Biochemist: The target is a DUF3885 domain-containing protein from Bacillaceae: MLFKSYMHKKFPNLELRQPLYYSWKNAIRFELGIEELRDYEADSLYLTEVYKRAITLFDSVNQCNDEIFVVANISDYGYGITSRHKLNVFLKYIKQKDVLNKLNHTIIPYVYPEDDDEGDCKTHRFILKCKVSDIKYLSMIKAICNQDMGVKPSINHEIFFINIKKETIFIIYDDRGCDILASSRESLYNIYKEYNGWILDYDRKEIDSIFS

The starting design is a 63-residue minibinder: MIYYDVDVNVINADGERIYRFYKRFSLIDDMLRALRRSSRRLYRFYPDAVLVRFRIRVVVVED

How does it sit?

Structural biologist: Every structure and binding effect here is computed, not measured. On the binder's helix, R37, R41 and R44 form salt bridges with target acids, and F45 rests against target Q18, P19 and Y173. The following loop meets target Y22 and Y202, while the second strand and its adjoining loop reach target R176, D175 and Y40. Each design is compared with the best so far, the parent sequence.

Biochemist: Should the combination Y19N, R37N and R44F be avoided?

Structural biologist: Yes, predicted binding drops sharply. The helix gives up the arginines that pair with target D148, E114 and D115, while strand residue Y19 had little contact to lose. No reliable pose emerges, and no single swap can be blamed.

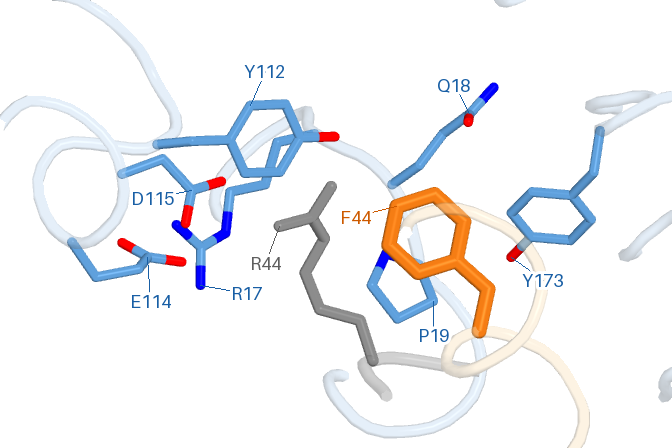
R44F near target Y112, E114 and D115, with the old side chain gray, the new one orange and target residues blue. Throughout, dashed lines are the polar contacts of just the one model drawn; the description keeps to bonds found in a majority of the models.

Biochemist: Should S38R with R44L go into affinity maturation?

Structural biologist: No, the pair is predicted to undermine binding badly. Binder S38 has no stable partner, and leucine cannot keep R44's salt bridges. The binder's placement becomes uncertain, leaving the cause unclear.

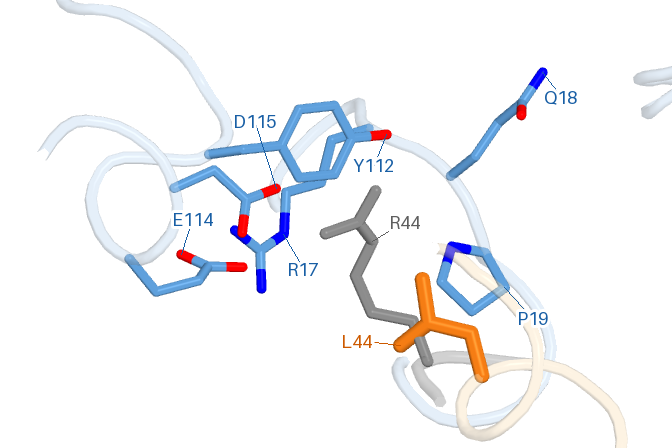
R44L beside target P19, Y112, E114 and D115.

Biochemist: Which way does binding move with Y22K, R37Q and D48L?

Structural biologist: Steeply downward, in the prediction. In the parent sequence, binder Y22 leans on target Y40, R37 pairs with target D148, and D48 hydrogen-bonds to target Y202. Disturbing all three patches may be too much, but there is no dependable pose to check.

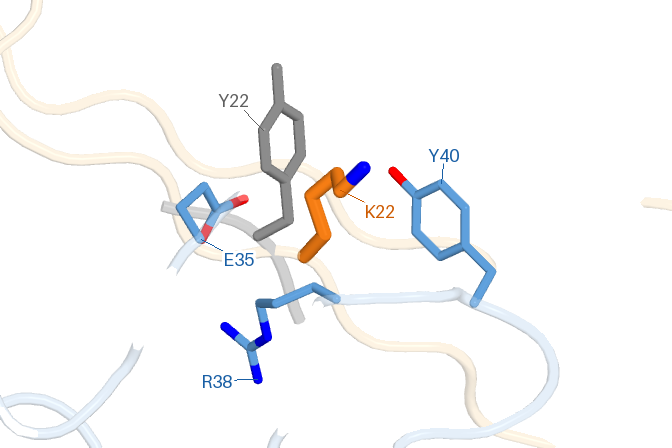
Y22K near target E35, R38 and Y40.

Biochemist: Rank F25Y plus R44L against the parent sequence: which binds more strongly?

Structural biologist: The variant is predicted to be stronger, so both swaps carry forward. Loop residue Y25 lies against target D148, as phenylalanine did. L44 gives up the salt bridges but touches target P19 and Y112, whose rings plausibly suit a nonpolar neighbor. Binder Y19 also gains contact with target L200, although R37 loses its hydrogen bond and salt bridge. Neither swap can take sole credit.

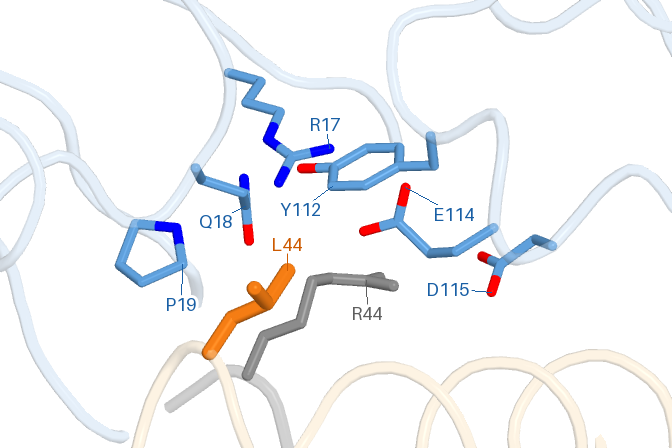
R44L among target Q18, P19 and Y112.

Biochemist: If K23R and P47I were the only differences, would binding stay the same?

Structural biologist: No, it is expected to decrease greatly. Binder loop residue K23 pairs with target D174 and D175. Arginine keeps only the D175 bridge and sits near target R38 as well as R176, possibly adding repulsion. In the loop after the helix, I47 still touches target Y22 but trades proline's packing against target Y202 for a backbone hydrogen bond.

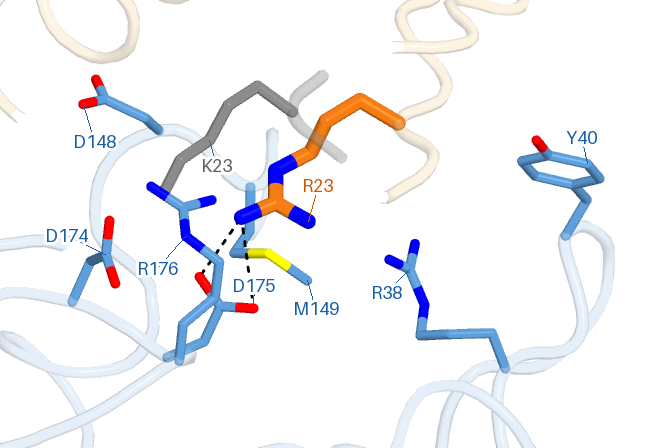
K23R near target R38, D174, D175 and R176.

Biochemist: Describe the change in predicted affinity with R20Y and P47M.

Structural biologist: It falls a long way, with no trustworthy pose. Strand residue R20 only grazes target E35, whereas P47 nestles against target Y22 and Y202. Losing proline's rigidity may matter, though that swap isn't isolated.

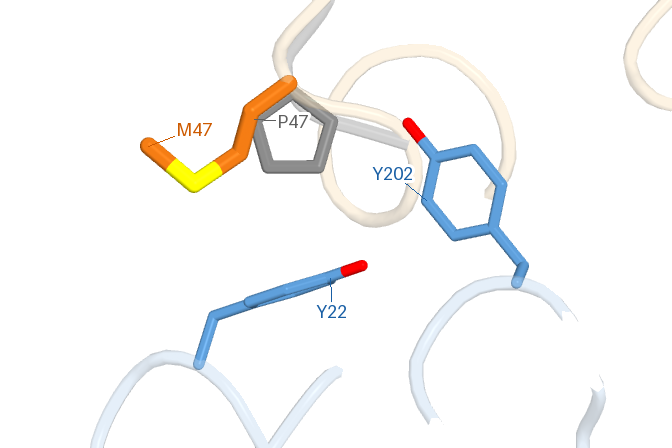
P47M beside target Y22 and Y202.

Biochemist: Should K23P, S38R and F45H together be avoided?

Structural biologist: Yes, modelled binding drops. P23 loses lysine's bridges to target D174 and D175, while binder R38 gains bridges to target D148 and D174. H45 stays against target P19 and Y173 but loses phenylalanine's packing with Q18 and R29. Binder Y19 also lets go of target E31 and L200, so the losses may outweigh the new charge pairs.

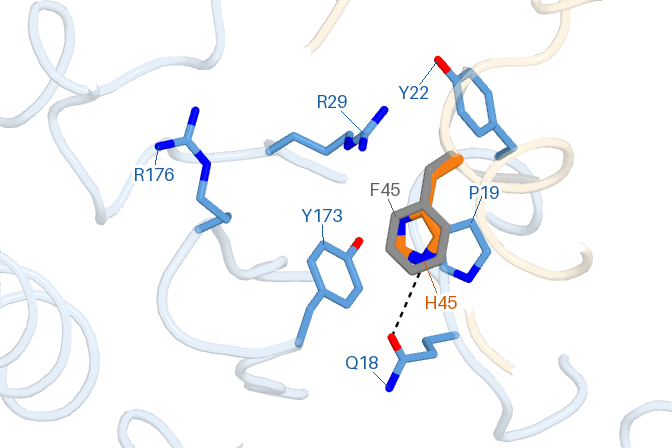
F45H near target Q18, P19, R29 and Y173.

Biochemist: Do R20K and F21D belong in affinity maturation?

Structural biologist: No, they are predicted to weaken binding severely. On the binder's second strand, F21 lies against target R176. Aspartate offers a complementary charge but removes the broad aromatic face, which may matter more. Without a credible pose, that remains a guess.

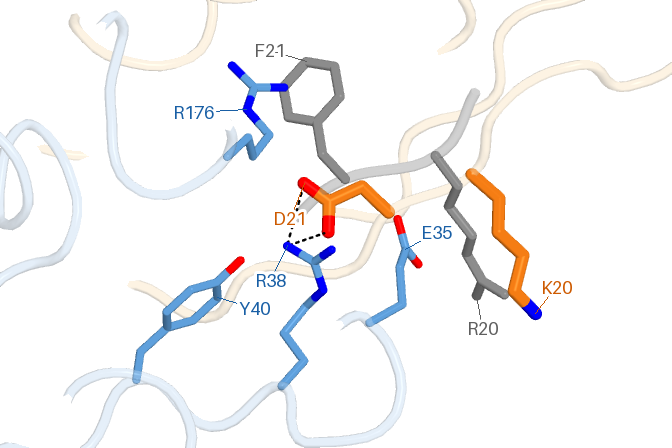
F21D and R20K near target E35 and R176.

Biochemist: Where does binding go with P47K and D48E?

Structural biologist: Far downward, as computed. Both loop positions stop packing against target Y202, leaving a backbone hydrogen bond from E48, though K47 still touches target Y22. Long, flexible, charged side chains may fit this aromatic patch poorly. Binder Y19 also loses target E31 and L200.

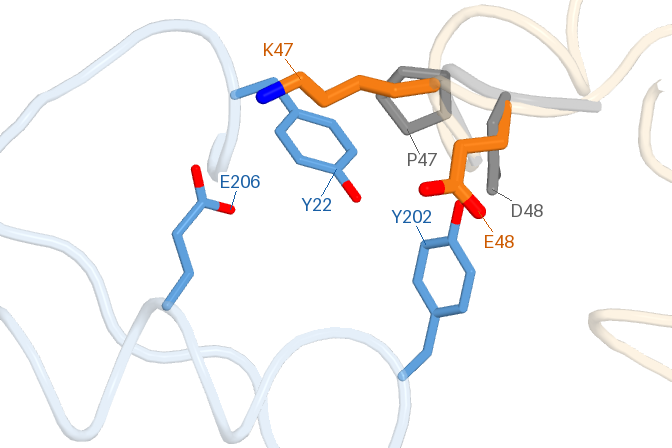
P47K and D48E beside target Y22, Y202 and E206.

Biochemist: Which binds more strongly, the parent sequence or a design with R17V, S38R and F45H?

Structural biologist: The new design, by prediction, and it becomes the parent sequence. Unlike serine, binder R38 reaches target D148 and D174, despite the like charge of target R176 nearby. H45 keeps contact with target Q18, P19 and Y173 and adds a hydrogen bond to target R29, which phenylalanine's ring cannot make. Loop position 17 has no lasting contact before or after, so contacts don't explain its part.

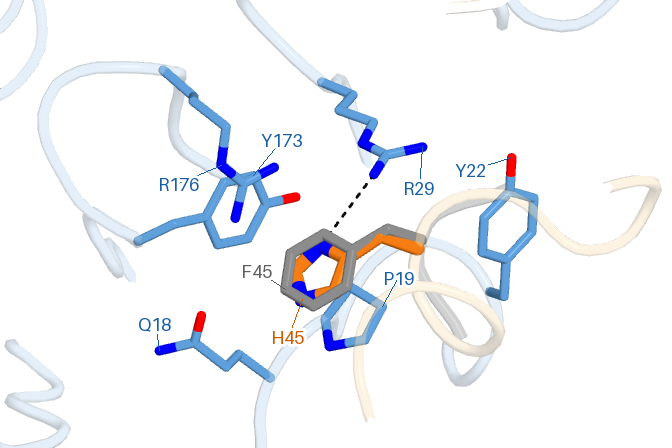
F45H among target Q18, P19, R29 and Y173.

Biochemist: With only D7E and K23P changed, would binding remain the same?

Structural biologist: No, it is predicted to increase, and both swaps are kept. The local contacts don't explain why: first-strand position 7 loses its bridge to target R38, and P23 merely brushes that residue, abandoning target D174 and D175. But the binder shifts, bringing its Y19 to target R176, and its F21 and Y22 to target E35. Proline may favor that arrangement in this background, although it was also part of an earlier losing design.

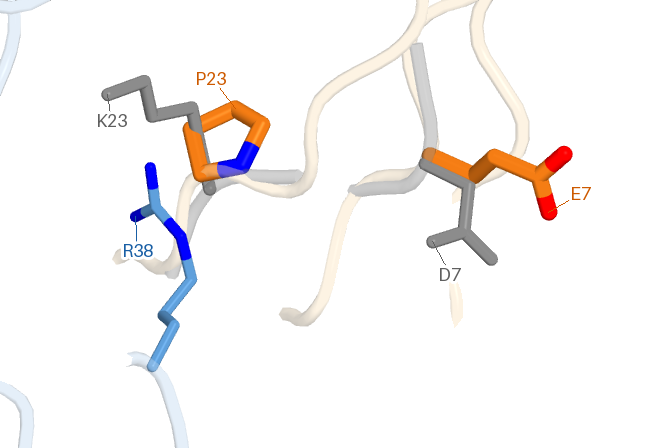
K23P and D7E near target R38, with the old binder laid onto the new pose.

Biochemist: What happens to predicted affinity with R20H and Y22F?

Structural biologist: It falls steeply, and the binder has no convincing placement. Its R20 hardly meets target E35, and its Y22 bonds to target E35 and R38 through the backbone, which phenylalanine retains. Those contacts don't account for the fall.

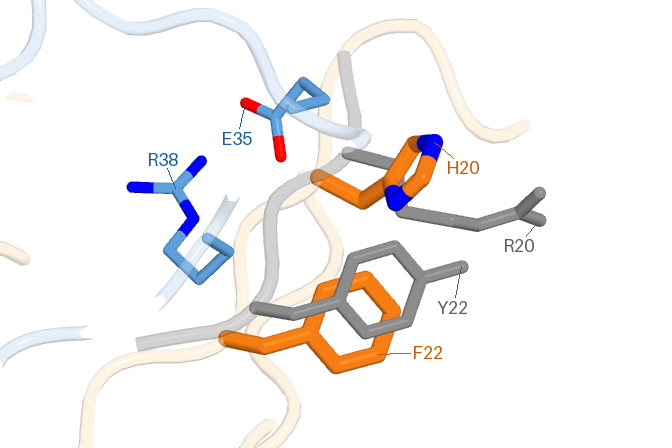
Y22F and R20H near target E35 and R38.

Biochemist: Should Y3F with D30A be avoided?

Structural biologist: Yes, computed binding drops. Y3, on the binder's first strand, rests against target Y40, which phenylalanine only skims. Shortening helix residue D30 removes its contact with target G150. These modest contacts may add up.

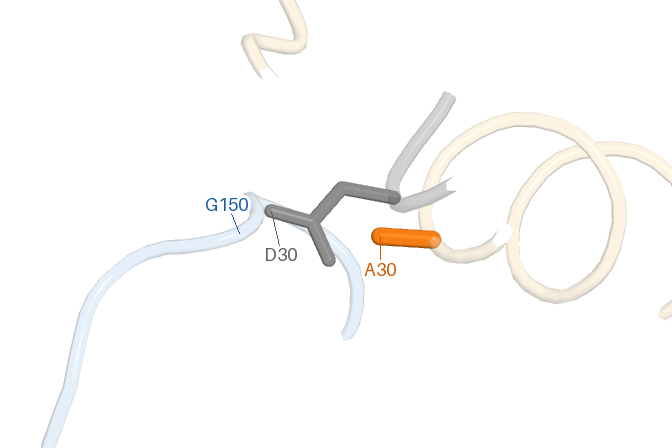
D30A beside target G150.

Biochemist: Should R38Y, R40I and Y46Q go into affinity maturation?

Structural biologist: No, predicted binding is far weaker, with no well-defined pose. In the parent sequence's helix, R38 bridges to target D174 and D175, and R40 to target D115. Binder loop residue Y46 lies against target L200 and Y202. Losing both charges and that ring together is probably costly.

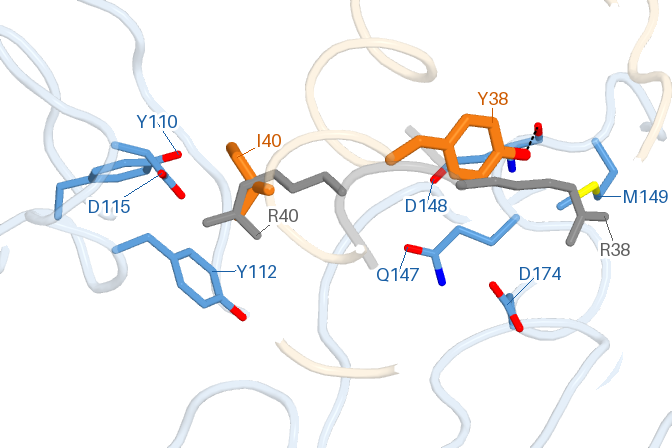
R38Y and R40I near target D115, D148 and D174.

Biochemist: Which direction does binding take with D5W and I18V?

Structural biologist: Sharply downward, in the prediction. Strand residue I18 touches target Y202, which the shorter valine might miss. Binder D5 scarcely reaches target Y40, and tryptophan adds considerable bulk there. The pose is too uncertain to separate these possibilities.

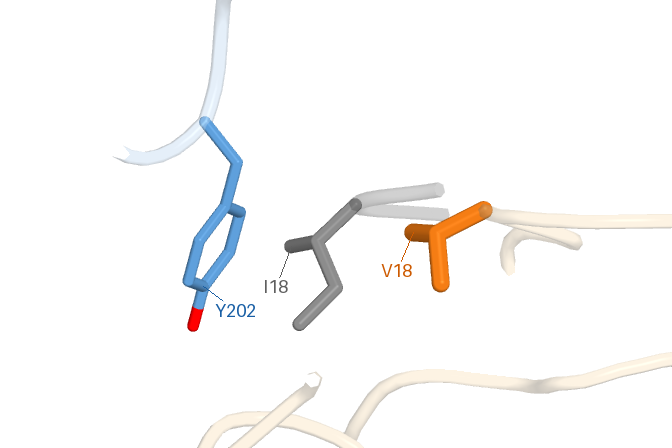
I18V beside target Y202.

Biochemist: Which design is best overall?

Structural biologist: The one carrying D7E, R17V, K23P, F25Y, S38R, R44L and F45H. It is predicted to bind far better than the start, with a confidently modelled interface: MIYYDVEVNVINADGEVIYRFYPRYSLIDDMLRALRRRSRRLYLHYPDAVLVRFRIRVVVVED

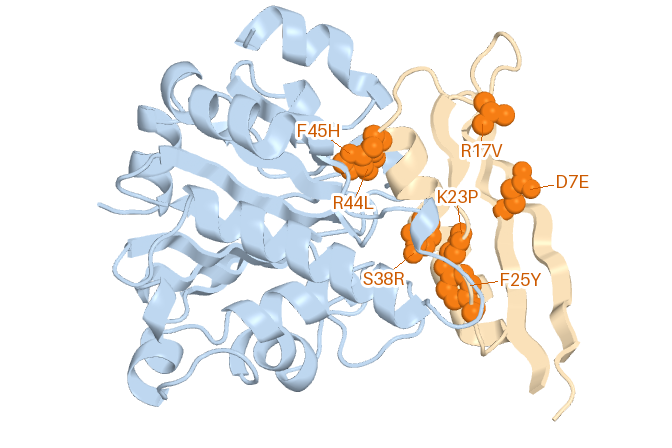
The final complex, with the target pale blue, the binder pale orange and side chains that differ from the start as orange spheres.

Biochemist: So what does this target want from a binder?

Structural biologist: The predictions favor helix arginines at 37, 38 and 41 facing the target's acidic D148, D174 and D175 patch, with another at 40 for target D115. They favor leucine at 44 against target P19 and Y112, and a hydrogen-bonding ring at 45 near target Q18 and R29. Binder I18, Y46, P47 and D48 surround target Y202, while aromatic Y19 and F21 meet target R176, and Y25 meets target M149.

The predictions disfavor combinations that strip helix arginines 37, 38 or 40, replace P47, or alter binder positions 20 to 22. Every swap comes with others, though, and S38R, R44L, F45H and K23P each appear in both winning and losing designs, so the support is for the combination as a whole.